# Shaping a nanobody against the squalestatin tetraketide synthase carrier domain

A leucine in a loop, flanked by phenylalanine and isoleucine, marks a site on the carrier domain of squalestatin tetraketide synthase from Phoma sp. Nothing here is measured in a lab: the structures are predicted, and each effect is judged from the modelled interface.

Target: EAIDVVGRAITAKLATMFLIAAESIIASKSLSEYGVDSLVAVELRNWLAAQLSSDVSVFDVTQSQSLTALATTVATKS

Starting nanobody: QVQLVESGGGLVQAGGSLRLSCAASGSSSRIYAMGWYRQAPGKQRELVAAIRSNGITNYADSVKGRFTLSRDNAKNTVYLQMNSLKPEDTAVYYCNVYAGGQYWGQGTQVTVSS

Here is the predicted structure of the unmutated complex.
């Protein structure tokens, strides 16, 4: 449940940052396949800390194998 | 503190063309993405086209091959060239910018008559 809520929040954030449709984001694909680079990773980490109170690192964001994996890490570190 | 100036909307016959522009100014934040959404009466706002700072461009399937988005990075301006317009393209078109936050223009009406 918490992972699902976090996953939807991250999906919405990425859709906003990339200006793409949220439904085009597939949870099992890697973030690098969506073009998450170091600039995006830093902004996403900062947003996760501020909005979800999650103490993830930029490396946690960039090394996640999927959106689902990132959501799990974010939920664990909140 | 991003200000958006939209222009280029109007009335055009089916098969015609319009060019929208959106200039962003006043930002102290890095502009990451710029693009266009549209909303027809009674419908939800939908993505039309967007371009990211790294050049990746996305288009809605309904406009691919007819609309072209381009960006002038020196002016922080995007242009939407809309060709082969159809009545279903009728909508208010909104500029949308992501720059440390999401900013929307006031909207410009595009009306395509049959």
């Amino acid at each position: 449940e918490a992972i699902d809520v976090v996953g939807r929040a991250i999906t919405a954030k990425l859709a906003t940052m990339f200006l793409i449709a949220a439904e085009s984001i597939i949870a099992s694909k890697s973030l690098s396949e969506y073009g998450v680079d170091s600039l995006v990773a830093v902004e996403l980490r900062n947003w996760l800390a501020a909005q979800l109170s999650s103490d993830v690192s930029v490396f946690d964001v960039t090394q996640s194998q999927s959106l689902t994996a990132l959501a799990t890490t974010v939920a664990t570190k909140s | 503190q991003v200000q958006l100036v939209e222009s280029g909307g109007g009335l055009v016959q089916a098969g015609g063309s319009l060019r929208l522009s959106c200039a962003a100014s006043g930002s102290s934040s890095r502009i990451y993405a710029m693009g266009w959404y549209r909303q027809a009466p009674g419908k939800q706002r939908e993505l039309v086209a967007a371009i990211r700072s790294n050049g990746i461009t996305n288009y809605a399937d309904s406009v691919k091959g007819r609309f072209t988005l381009s960006r002038d990075n020196a002016k922080n301006t995007v242009y939407l060239q809309m060709n082969s317009l159809k009545p279903e393209d009728t909508a208010v078109y909104y500029c949308n910018v992501y720059a440390g936050g999401q900013y929307w223009g006031q909207g410009t009406q595009v009306t395509v008559s049959s």

Numbering runs sequentially along each chain rather than following an antibody scheme. Every mutation is in the nanobody, and each variant is compared with the parent sequence, the best design so far.

## Across the CDR loops

What does N54T do in CDR2? It is predicted to be neutral, so asparagine stays. Both side chains are small and polar, and neither design docks reliably enough to compare contacts.

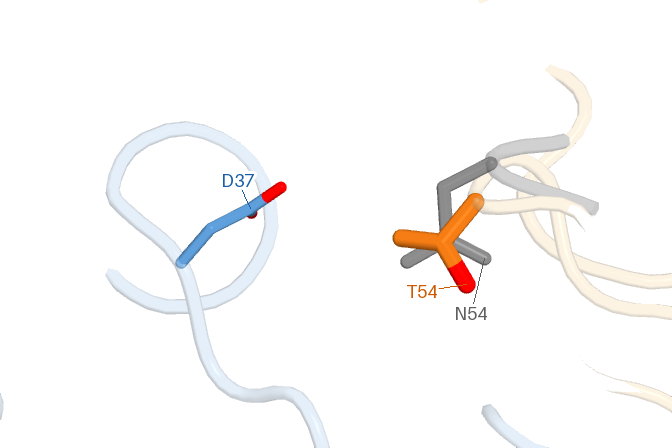
N54T, with the old side chain in gray, the new one in orange and target D37 in blue. Only one of the repeated predictions is pictured each time, with dashes for its possible hydrogen bonds; the description keeps to bonds found in a majority of the models.

How does M34Q fare in CDR1? It ranks about the same and is set aside. Glutamine adds polarity at a similar length, but the nanobody's placement remains uncertain.

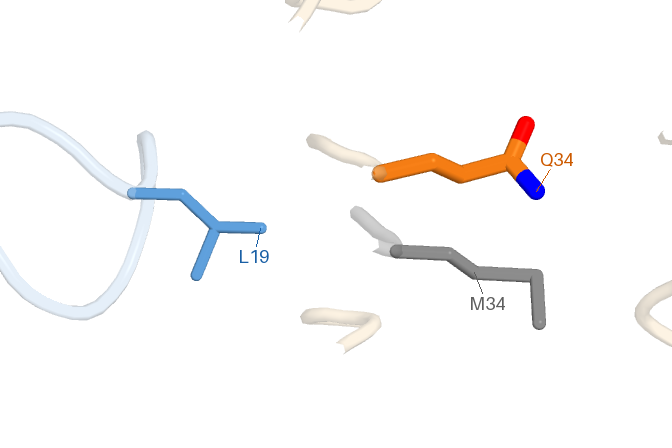
M34Q with target L19.

What about Y98H in CDR3? This variant ranks worse, and tyrosine stays. Histidine is smaller and lacks the hydroxyl, though without a dependable pose no contact explains the decline.

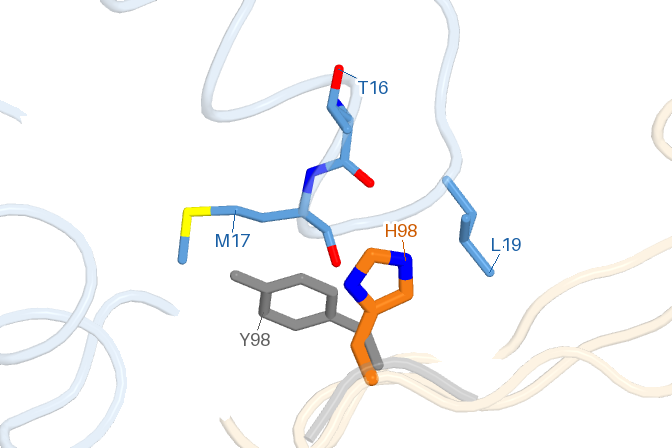
Y98H, the old binder laid onto the new pose, with target T16, M17 and L19.

What happens with R52F in CDR2? It ranks lower and is dropped. A flexible, charged side chain becomes an aromatic ring, but both complexes are too uncertain to show why that matters.

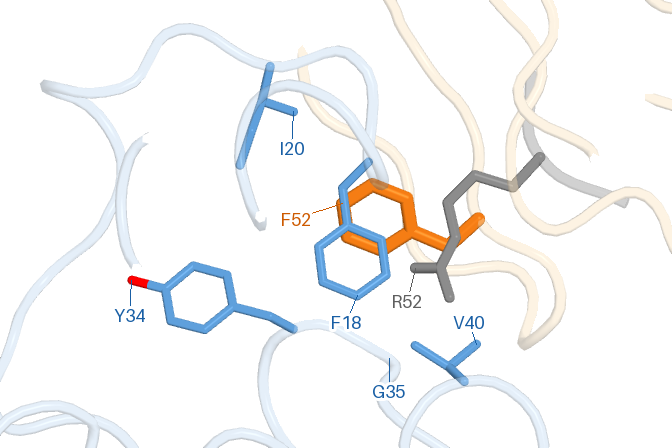
R52F with target F18, I20, Y34, G35 and V40.

What is the effect of M34R in CDR1? The ranking is essentially unchanged, so methionine remains. The parent sequence has no settled placement, and in the variant the arginine only grazes target L19.

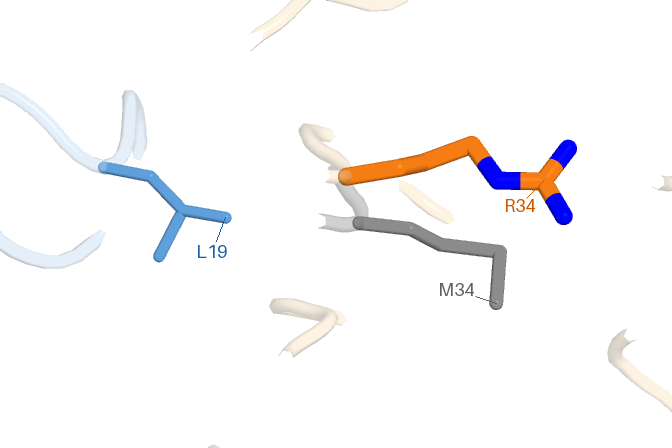
M34R with target L19.

How does G100F in CDR3 compare? It is predicted to be neutral and is not kept. Adding a large ring where there was no side chain leaves the docking unresolved.

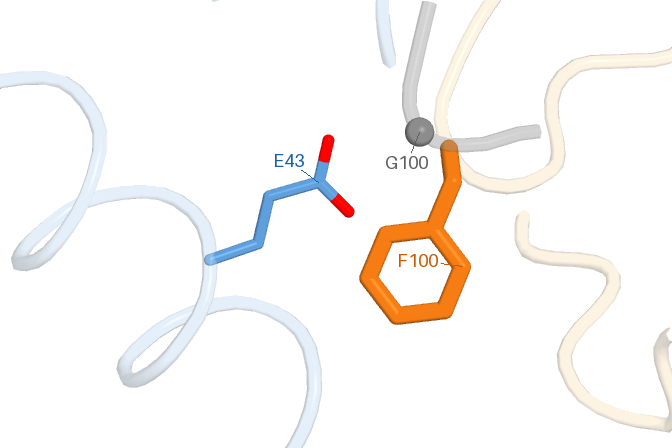
G100F with target E43.

## CDR1 and the target's helices

What does R30I do? The modelled interface improves, and the mutation joins the parent sequence. Where the placement was uncertain, nanobody I30 now rests against target L39. That helical leucine probably suits a hydrophobic neighbour better than a charged one.

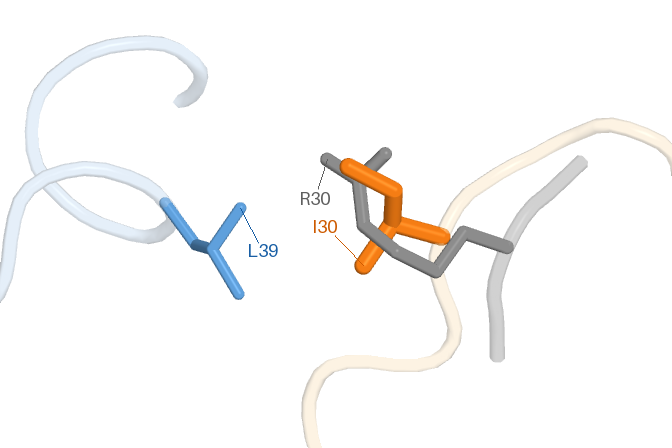
R30I with target L39.

What follows from adding Y32I nearby? It ranks higher and is also carried forward. The tyrosine lay against target M17, L39, V40 and E43; isoleucine keeps the hydrophobic partners and gives up the glutamate. A compact aliphatic side chain may fit this patch more comfortably than a ring with a polar tip.

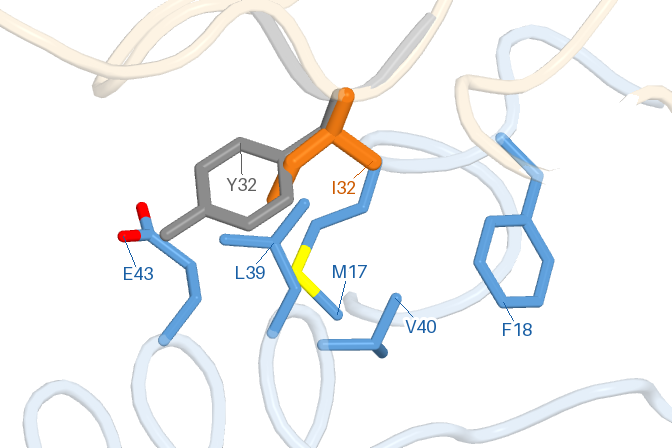
Y32I with target M17, F18, L39, V40 and E43.

## CDR3 and the target's charged residues

How does Y98F fare? It is predicted to be deleterious, so tyrosine stays. Nanobody Y98 hydrogen-bonds to target K13 and E43 while lying against T16, M17, L19 and E43. Phenylalanine keeps most of that packing but loses the hydrogen bonds and the L19 contact. The hydroxyl is the only chemical difference, so its reach to the charged pair probably matters, which also fits the earlier histidine result.

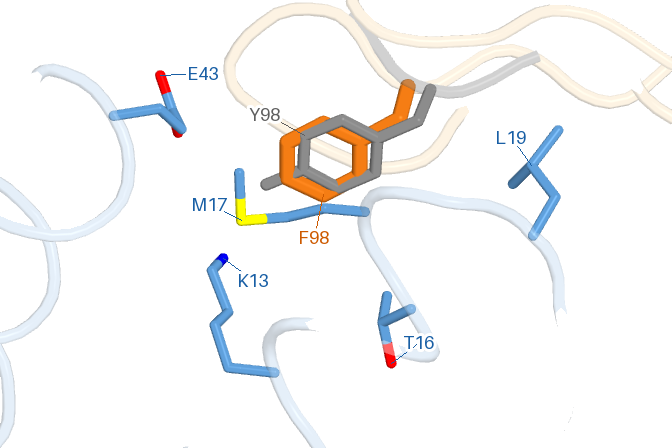
Y98F with target K13, T16, M17, L19 and E43.

## CDR2 and the target's backbone

What does R52F do in the current parent sequence? It ranks far worse and is rejected. Arginine lies against target F18 and hydrogen-bonds to the backbone of target Y34 and G35. With phenylalanine the nanobody can no longer be placed reliably, so the drop cannot be traced to any single contact.

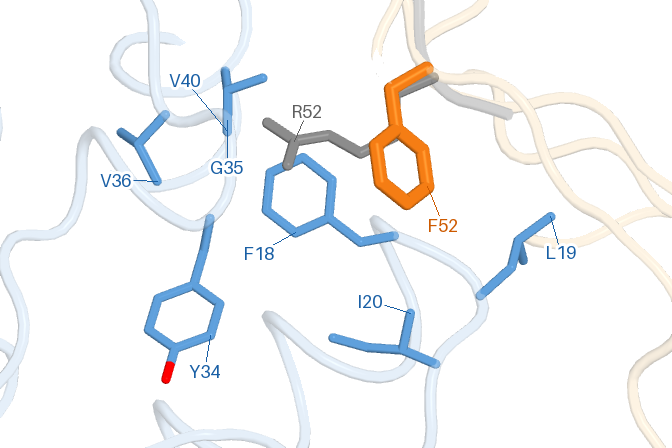
R52F with target residues including F18, Y34 and G35.

And R52M? The modelled interface deteriorates, and arginine stays. Methionine still meets target F18 but makes none of arginine's backbone hydrogen bonds. Nanobody I32 also loses target L39, and nanobody N54 loses its bond to the backbone of target G35, so the changes extend beyond the mutated residue.

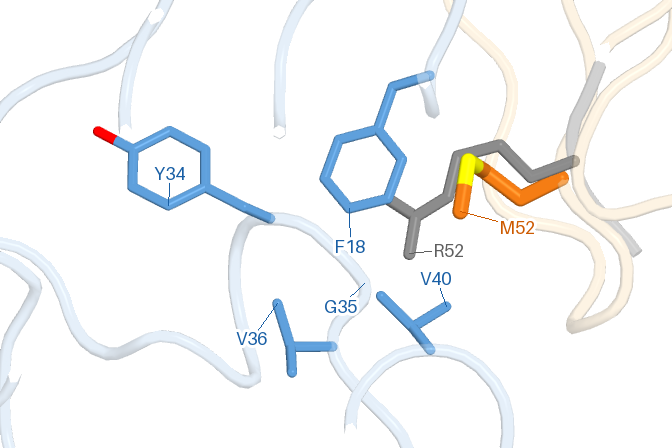
R52M with target F18, Y34, G35, V36 and V40.

Where does R52Y rank? Lower than the parent sequence, so it is dropped. Tyrosine contacts target F18 and hydrogen-bonds to its backbone instead of that of Y34 and G35. Nanobody S53 gains a hydrogen bond to target D37, which nanobody N54 now touches, while nanobody A33 and N58 lose target F18 and I20, respectively. The new contacts apparently do not make up for the rearrangement.

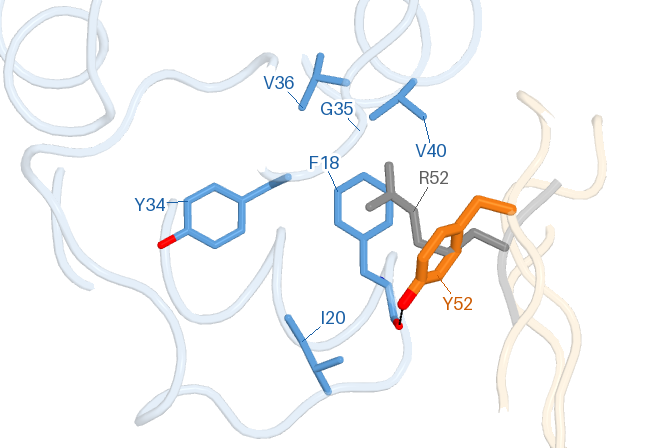
R52Y with target residues including F18, I20, Y34 and G35.

## CDR3 around target L19

What does N96I change? It is predicted to be beneficial and enters the parent sequence. Both side chains contact the target's loop residue L19, but isoleucine offers it hydrocarbon in place of a polar amide, probably a better match. Nanobody Q102 also gains a hydrogen bond to the backbone of target T16, which may contribute.

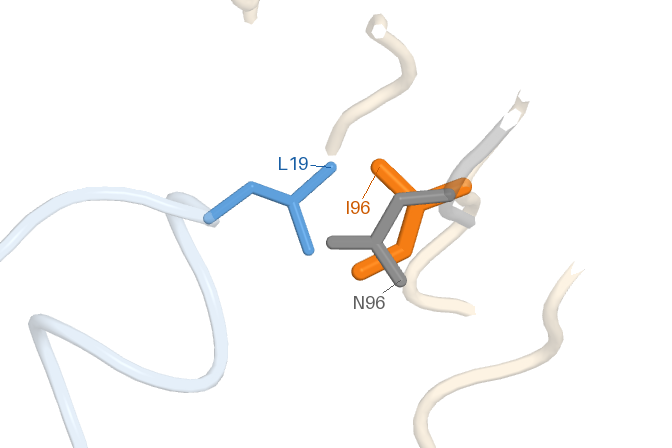
N96I with target L19.

How about Q102M? This variant ranks worse, so glutamine stays. Glutamine sits against target T16 and L19 and bonds to the T16 backbone, whereas methionine only brushes them. Nanobody R52 regains a backbone bond to target G35, but the nanobody's framework residue Y37 loses its bond to the backbone of target L19. The amide seems to help seat this edge of the interface.

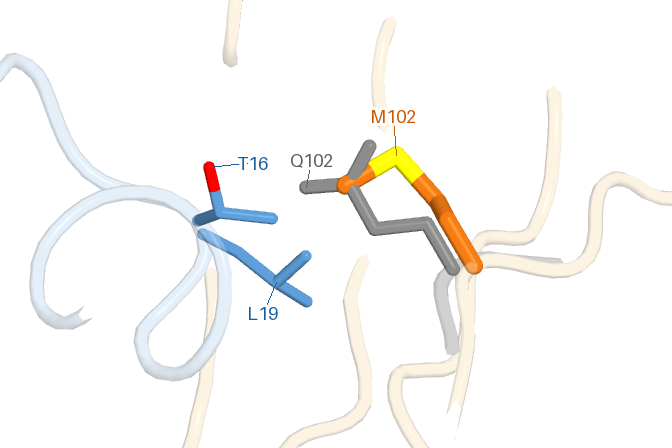
Q102M with target T16 and L19.

## Around the target's hydrophobic side chains

What does I30W do in CDR1? It ranks about level, and isoleucine is retained. Tryptophan also contacts target L39, suggesting room for hydrophobic side chains of different sizes. Nanobody I32 trades target L39 for E43, and nanobody R52 gains a backbone bond to target G35, with no clear net effect.

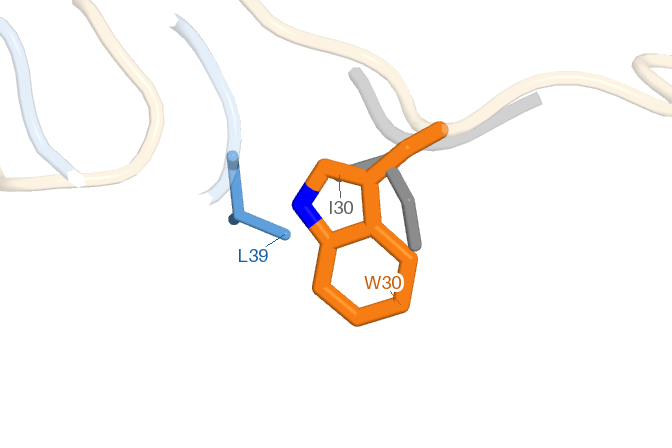
I30W with target L39.

How does I96L compare in CDR3? It is predicted to be neutral and is not adopted. Leucine meets target L19 as isoleucine does, and nanobody R52 again picks up the backbone bond to target G35. Hydrophobic character appears to matter more here than where the side chain branches.

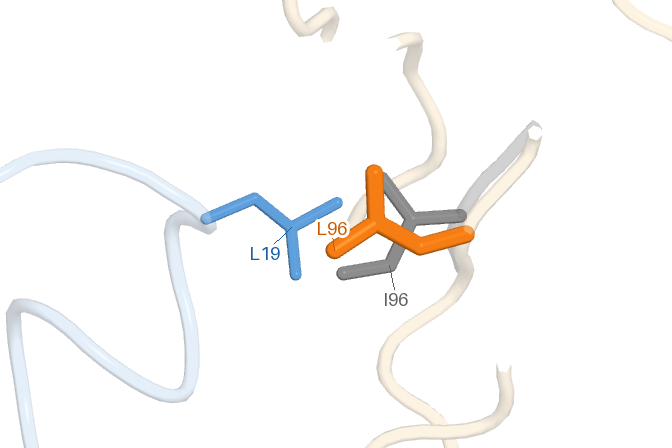
I96L with target L19.

What happens with R52L in CDR2? It ranks about the same, so arginine remains. Leucine keeps the contact with target F18 but gives up the backbone bond to target Y34. Nanobody N54 loses its bond to target G35, and nanobody I32 exchanges target M17 and L39 for E43.

The contacts do not explain why these losses are tolerated when similar ones accompany a decline with methionine. The parent sequence now carries N96I, so the comparison is indirect, but arginine's hydrogen bonds cannot be called essential.

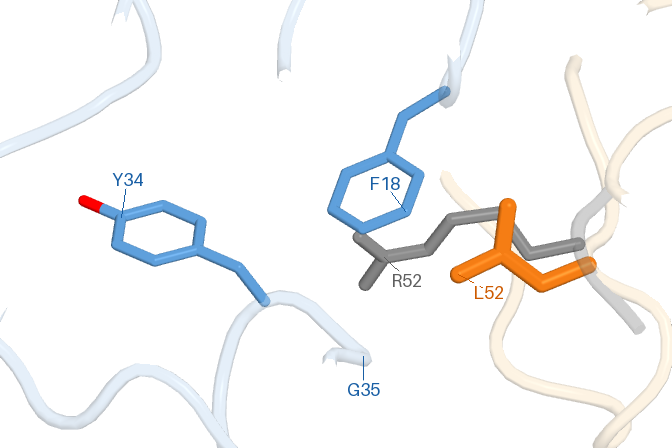
R52L with target F18, Y34 and G35.

## The whole interface

The best design overall is R30I/Y32I/N96I. It ranks far better than the start, and its interface is predicted with moderate confidence.

Final nanobody: QVQLVESGGGLVQAGGSLRLSCAASGSSSIIIAMGWYRQAPGKQRELVAAIRSNGITNYADSVKGRFTLSRDNAKNTVYLQMNSLKPEDTAVYYCIVYAGGQYWGQGTQVTVSS

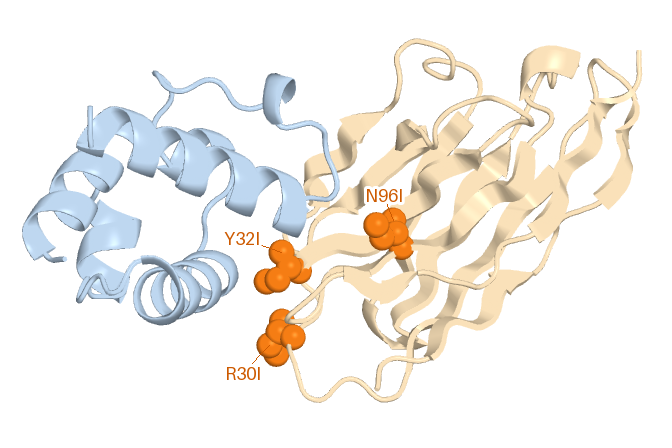
The final complex, with the target in pale blue, the nanobody in pale orange and the R30I/Y32I/N96I side chains as orange spheres.

What does this target want from a binder? The predictions favor hydrophobic side chains facing its own. Nanobody I30 meets target L39, I32 meets target M17, F18, L39 and V40, and I96 meets target L19. Tryptophan at 30 or leucine at 96 does about as well.

Around that core, they favor polar groups that reach a partner: nanobody Y98 for target K13 and E43, and nanobody Q102 for the backbone of target T16. At nanobody position 52, beside target F18, arginine is unsurpassed, although leucine matches it in the final background. Nanobody A33 and N58 add packing, and Y37 and N54 bond to the target's backbone, but their roles are not tested in this pose.

The changes to avoid in the nanobody, on these predictions, are phenylalanine, tyrosine or methionine at 52, histidine or phenylalanine at 98, methionine at 102, and a return to the more polar starting residues at 30, 32 and 96.